How can a small helical protein grip a surface where greasy side chains sit among charges and exposed backbone? The target is a thiol-disulfide isomerase, or thioredoxin, from Halobacteria, and the site is formed mostly by loops.

Target sequence: MRRREALAGLGALGVFGGGAAVAFGGLDFAGGDGGVEPVELPRFEAPGSTAGTEVVPESDRVTFVTMFATWCRTCRREMDSLNDAAAAVPADVQFVSVTNEPIGETIQPADVVDWWREHDGNWPVAHDEDLELTKALDASGVPYSAVIDADNQLTWADGGYKETATILRRIDEAR

Starting 71-residue minibinder: NKLERMAKRIRFSFEKAELFIKHLQKQFLKEWGEAKAAGSKKKEEEAKEKYKESMYIFLKVYFEQLRERAQ

Predicted starting complex, target first:
């Protein structure tokens, strides 16, 4: 189900009957599968990012996640916006970049780390090798960003170039 | 192989490359969703492998074009 269609439908039903109260108790058909299911992703060893496991989204935190690829020129341009956003975002927000590009043939792990360093990345960066986060976010294209609130509900997603102010506003709205 | 021959006919600008991948990812999500709805784990894996192969082909073609333009 497309996010806009689902939100439009829920909004209309909610207005008509206080469906929010009924939805808590009995509208099994009103939404999809609930919140965004957490996915475990390997982190790269890179500036701001220690090898290990990143869980996206983390429970009880607002999450900003952005999907990128090293071949993507718009993603490269967006790194300026992301740098400023990462420096300004509250520490209790999970701020993470994730690539779903295939690695191991044309692109090697070192190529991703070099790209990250070249564009001043300084926050966690992970790999969606099995496309599990891609599926969970219904993400198509790069760049693609999402904000997920502390209850693991998707509150905003958008593709293309995004400015720092937009990123920070959407994060703040989910707090 | 059919995708590789088709991709080679496309002269990828930065914008076309990004749109091409968006299309491939949309197709992956559609095929995976249909396979999941049908309860076929085999078809889910086939959709993922088809997408990964398509991405490798795209990257091969695109990077070759970038190298040729740099010469």
């Amino acid at each position: 189900m497309r996010r806009r269609e689902a939100l439009a439908g829920l909004g209309a039903l909610g207005v008509f009957g206080g469906g929010a109260a009924v939805a808590f108790g009995g509208l099994d058909f009103a939404g999809g599968d609930g919140g965004v299911e957490p996915v475990e992703l390997p982190r790269f060893e890179a500036p701001g990012s220690t090898a290990g496991t990143e869980v996206v989204p983390e429970s009880d935190r607002v999450t900003f996640v952005t999907m990128f690829a090293t071949w993507c020129r718009t993603c490269r341009r967006e790194m300026d916006s992301l740098n400023d956003a990462a420096a300004a975002v509250p520490a209790d927000v999970q701020f993470v970049s994730v690539t779903n590009e295939p690695i191991g043939e044309t692109i090697q792990p070192a190529d991703v780390v070099d790209w990250w360093r070249e564009h001043d990345g300084n926050w966690p960066v992970a790999h969606d090798e099995d496309l599990e986060l891609t599926k969970a976010l219904d993400a198509s294209g790069v760049p693609y960003s999402a904000v997920i609130d502390a209850d693991n509900q998707l509150t905003w997603a958008d593709g293309g170039y995004k400015e720092t102010a937009t990123i920070l506003r959407r994060i703040d709205e989910a707090r | 192989n059919k995708l590789e021959r088709m991709a080679k006919r496309i002269r990828f600008s930065f914008e076309k490359a990004e749109l091409f991948i968006k299309h491939l990812q949309k197709q992956f999500l559609k095929e995976w969703g249909e396979a999941k709805a049908a309860g076929s784990k085999k078809k889910e894996e086939e959709a993922k492998e088809k997408y990964k192969e398509s991405m490798y082909i795209f990257l091969k073609v695109y990077f070759e074009q970038l190298r040729e333009r740099a010469q």

Every structure and outcome here reflects a computational prediction, not a laboratory measurement. Residues named from W71 upward belong to the target, and lower numbers to the binder, which presents helices 2 and 3. Each variant is compared with the template, the best design so far.

What does I21S do in helix 2?

Result: Predicted binding is reduced. Isoleucine rests against target W71, whereas the smaller serine finds no steady partner here. The binder shifts, and its E18 loses hydrogen bonds to target R73 and T74.

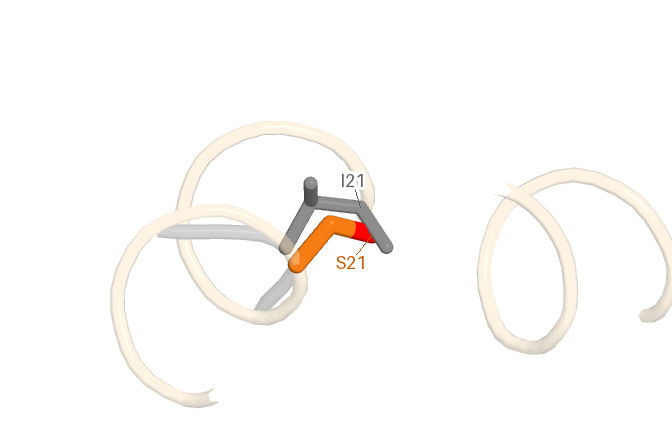
I21S, with the old binder laid onto the new pose; old side chains are gray, new ones orange and target residues blue, though none is close enough to draw here. Each close-up shows one of several predicted models, with close polar atoms joined by dashes; the text follows the consensus of the predictions, so the two can differ.

How do E18W in helix 2 and Y56N in helix 3 fare together?

Result: The variant ranks far worse and cannot be placed reliably on the target. In the template, E18 touches C72 and hydrogen-bonds to the R73 and T74 backbone and the T74 side chain, while Y56 lies against P102 and E105. Either swap could be responsible.

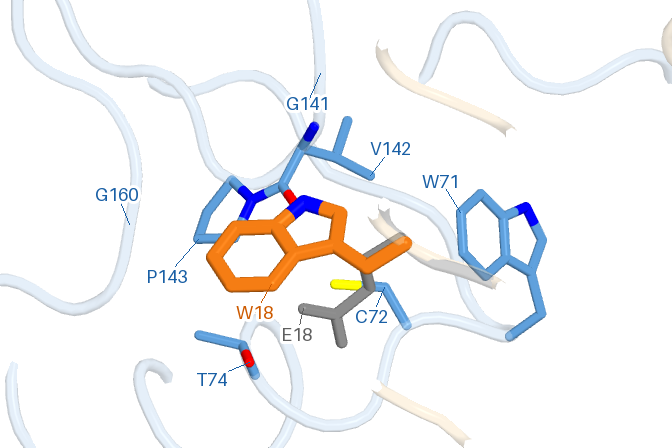
E18W laid onto the earlier pose, with target residues including W71, C72 and T74.

What follows from L59D in helix 3?

Result: The predicted loss is large, leaving the binding arrangement uncertain. Leucine nestles among target W71, P102, T106 and I107. Burying a charged aspartate in this mostly nonpolar patch is probably costly.

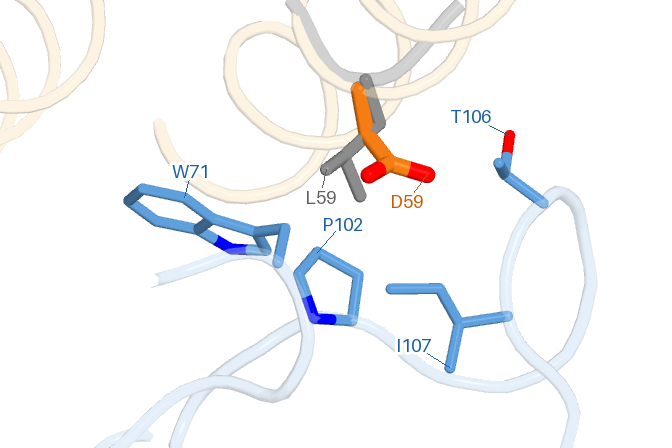
L59D laid onto the earlier pose, beside target W71, P102, T106 and I107.

What happens when Y62F removes a hydroxyl from helix 3?

Result: This is expected to be a much weaker binder, with no dependable placement. Y62 only grazes target W71, so its contacts do not explain the loss.

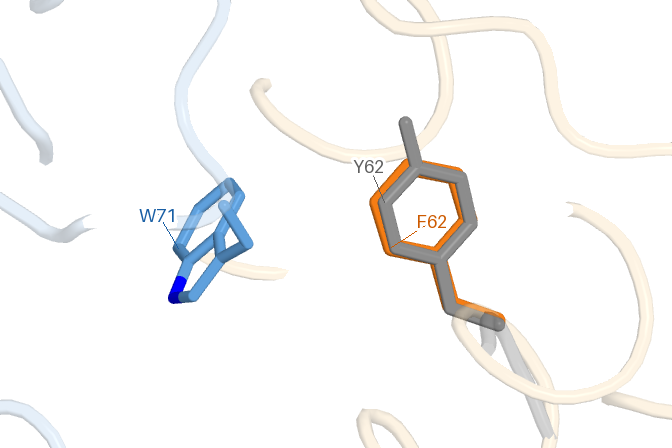
Y62F laid onto the earlier pose, near target W71.

How does F58L, also in helix 3, compare?

Result: Predicted binding is essentially unchanged, and the template keeps F58. Either side chain meets target W71, suggesting that a ring is optional. The binder shifts, losing E18's hydrogen bonds to the target backbone, but new contacts, including W32 with L131 and Y51 with T134, may compensate.

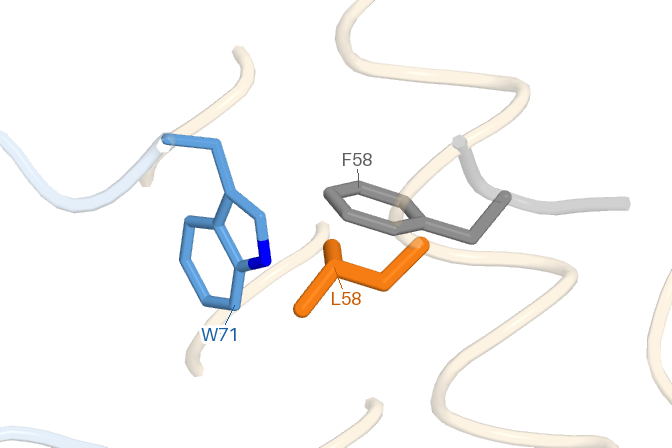
F58L beside target W71.

What happens when F14Y adds a hydroxyl in helix 2?

Result: Predicted binding is sharply reduced, and the binder's position becomes uncertain. F14 leans on target R73. The added hydroxyl may be hard to accommodate, although no reliable contacts show why.

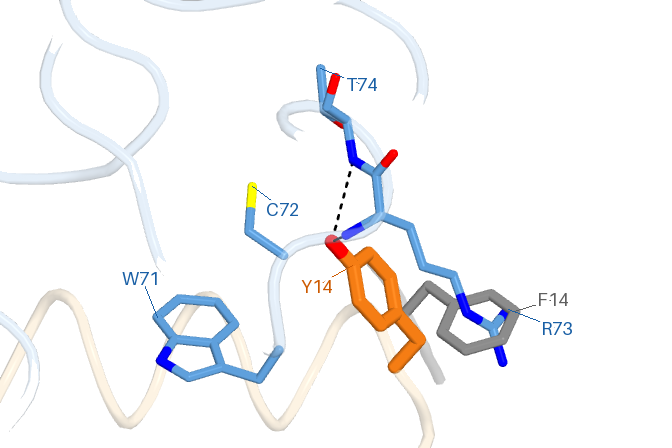
F14Y with target W71, C72, R73 and T74.

What does a positive charge in helix 3, Y56R, do?

Result: Predicted binding is improved. Arginine keeps tyrosine's contacts with target P102 and E105 and adds a salt bridge to E105. Its long chain and charged tip appear to suit this mixed patch, and the variant becomes the template.

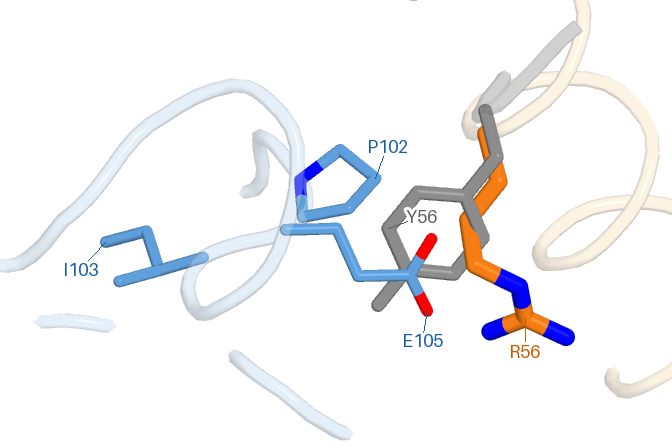
Y56R with target P102, I103 and E105.

What does a negative charge in helix 2, F14D, do?

Result: The variant ranks about the same, so F14 stays. Aspartate still touches target R73, suggesting that the ring is dispensable. Elsewhere, binder Q25 moves its hydrogen bond from the backbone of G141 to that of A139.

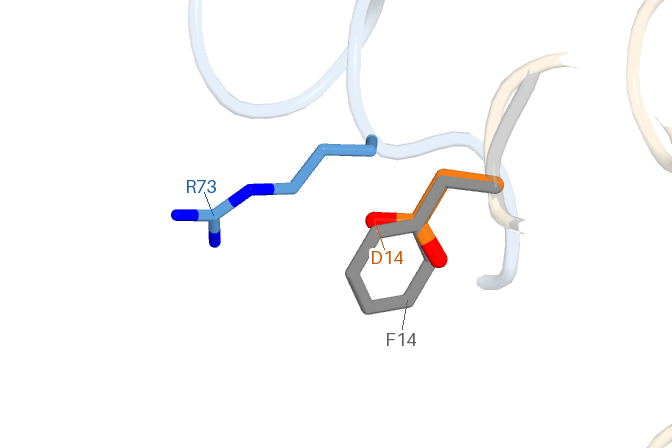
F14D beside target R73.

What if R56E reverses the charge at position 56?

Result: The swap is predicted to destabilize the complex greatly. The salt bridge gives way to a like charge near target E105, making repulsion the likely cause. Glutamate does hydrogen-bond to T106, but the binder shifts and E18 loses its hold on C72 and the neighbouring backbone.

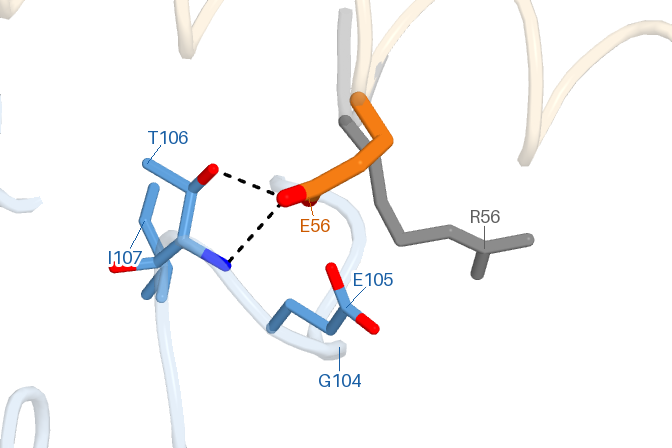
R56E with target G104, E105, T106 and I107, the old binder laid onto the new pose.

How does M55L fare in helix 3?

Result: It ranks worse. Both side chains touch target P102, but with leucine, binder R56 loses P102, and K22 and Q25 lose a contact and a hydrogen bond, respectively, with G141. Flexible, unbranched methionine may fit this spot more easily.

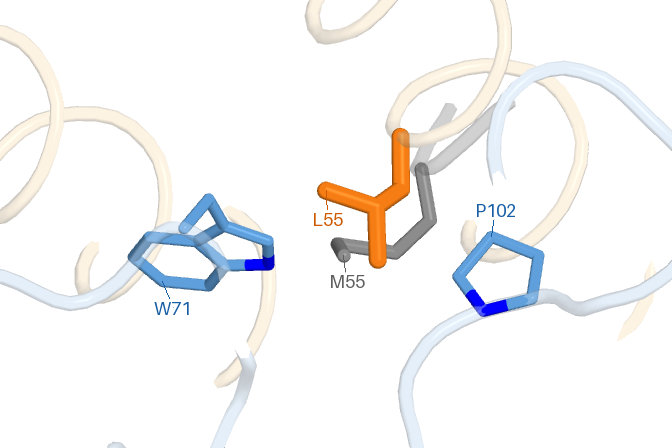
M55L with target W71 and P102.

What comes of making position 18 nonpolar with E18L?

Result: A large predicted loss follows. Leucine cannot make glutamate's hydrogen bonds to target R73 and T74, and it forms no lasting contact of its own. The binder shifts, with F14 leaving R73 and I21 leaving W71, which suggests that E18 helps position helix 2.

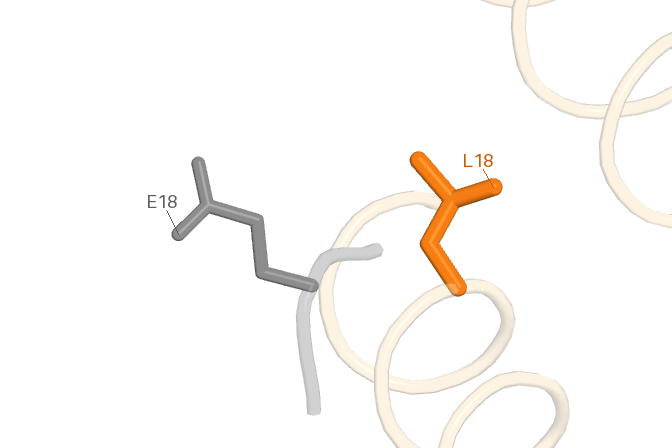
E18L, with the old binder laid onto the new pose and no target residue close enough to draw.

What is the joint effect of I21F and K26Q in helix 2?

Result: The pair brings a predicted gain and is carried into the template. Position 21 still meets target W71, and position 26 still meets S140. Binder Q25 now touches T134 and hydrogen-bonds to the A139 backbone instead of G141, while K22 loses G141 and R56 loses P102. Neither swap can be credited alone.

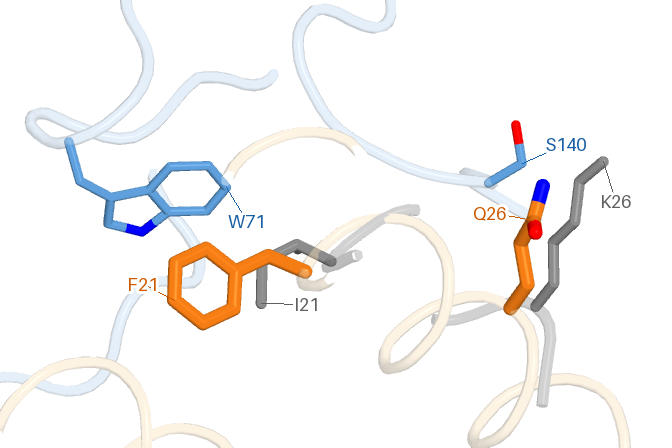
I21F and K26Q with target W71 and S140.

How do Q25M in helix 2 and L59F in helix 3 compare with this template?

Result: Predicted binding is greatly reduced, and no trustworthy arrangement emerges. Methionine cannot reproduce Q25's hydrogen bond to the target A139 backbone, and phenylalanine may crowd L59's place against W71 and P102. The effects cannot be separated.

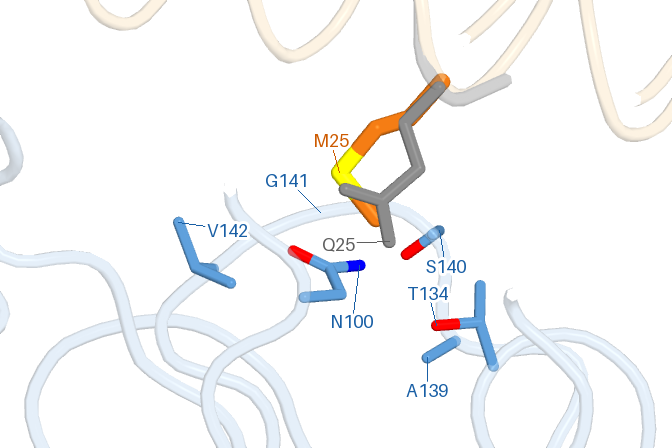
Q25M laid onto the earlier pose, with target residues including T134, A139, S140 and G141.

What does F14D do now that F21 and Q26 are present?

Result: Predicted binding is again about level, and F14 is retained. This time aspartate both touches target R73 and forms a salt bridge with it. The bridge may only repay the loss of the ring and the cost of shedding water.

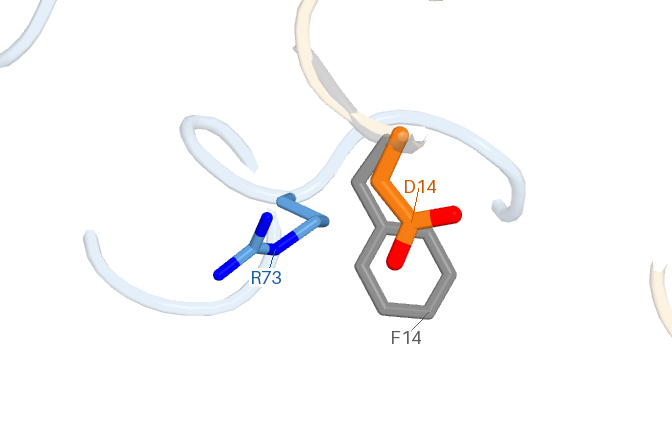
F14D beside target R73, the old binder laid onto the new pose.

What about Q25W together with Y51M in helix 3?

Result: A far weaker binder is expected, with its position unresolved. Tryptophan may be too bulky for Q25's place by target T134, S140 and G141, while Y51M removes a ring that rests on L131. Either or both could matter.

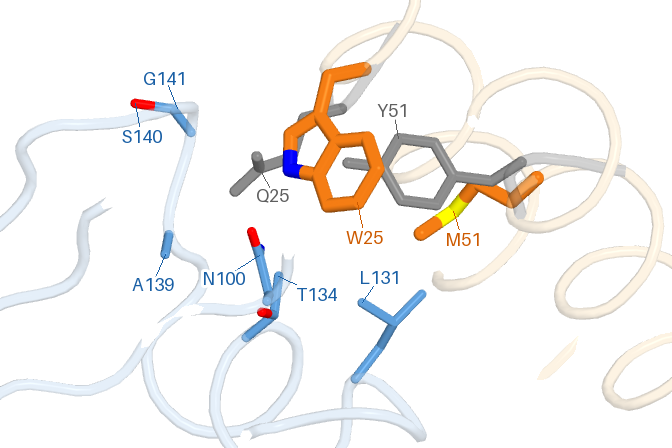
Q25W and Y51M laid onto the earlier pose, with target residues including L131, T134, A139 and S140.

How does F21S fare in the present template?

Result: The swap is predicted to stabilize the complex and is kept. Serine stays against target W71, as phenylalanine does. Binder K48 gains a salt bridge to D130, R56 regains P102 and F58 meets W71, although L29 loses A139. Since serine ranks worse than isoleucine in the starting design, its effect probably depends on the surrounding sequence and how the helices settle.

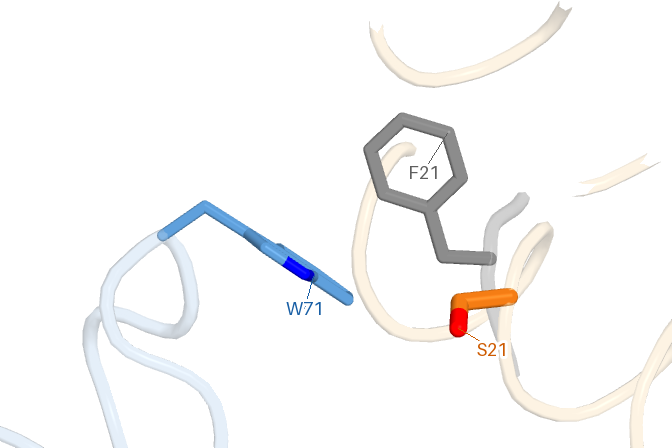
F21S beside target W71.

This variant is the best overall. It differs from the start by I21S, K26Q and Y56R, ranks far better, and has a confidently predicted interface.

Final sequence: NKLERMAKRIRFSFEKAELFSKHLQQQFLKEWGEAKAAGSKKKEEEAKEKYKESMRIFLKVYFEQLRERAQ

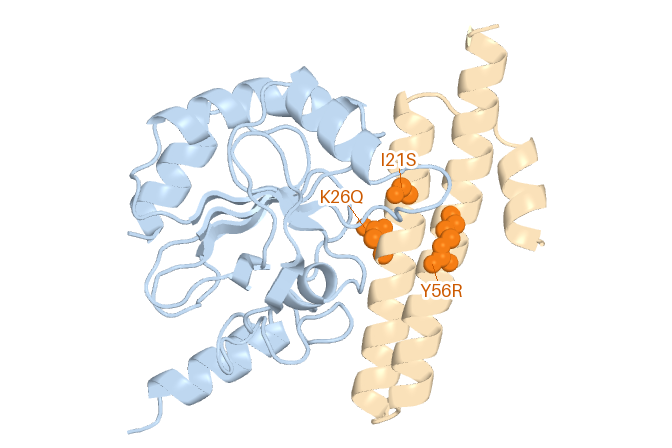
The final complex, with the target pale blue, the binder pale orange and the side chains from I21S, K26Q and Y56R as orange spheres.

The predictions favor a binder that covers target W71, P102 and I107 with nonpolar side chains, here M55, F58, L59 and F63. Binder F28, L29, W32 and Y51 form another patch around L131, T134 and K135, though none is tested alone. Around these, the favored polar groups are a glutamate at 18 for R73 and T74, a long positive side chain at 56 for E105, and probably a glutamine at 25 for the A139 backbone. Binder K48 and K52 pair with D130.

Position 14 accepts phenylalanine or aspartate, 58 accepts phenylalanine or leucine, and the choice at 21 depends on context. The predictions argue against acids at 56 or 59, leucine at 18 or 55, and the seemingly mild swaps F14Y and Y62F.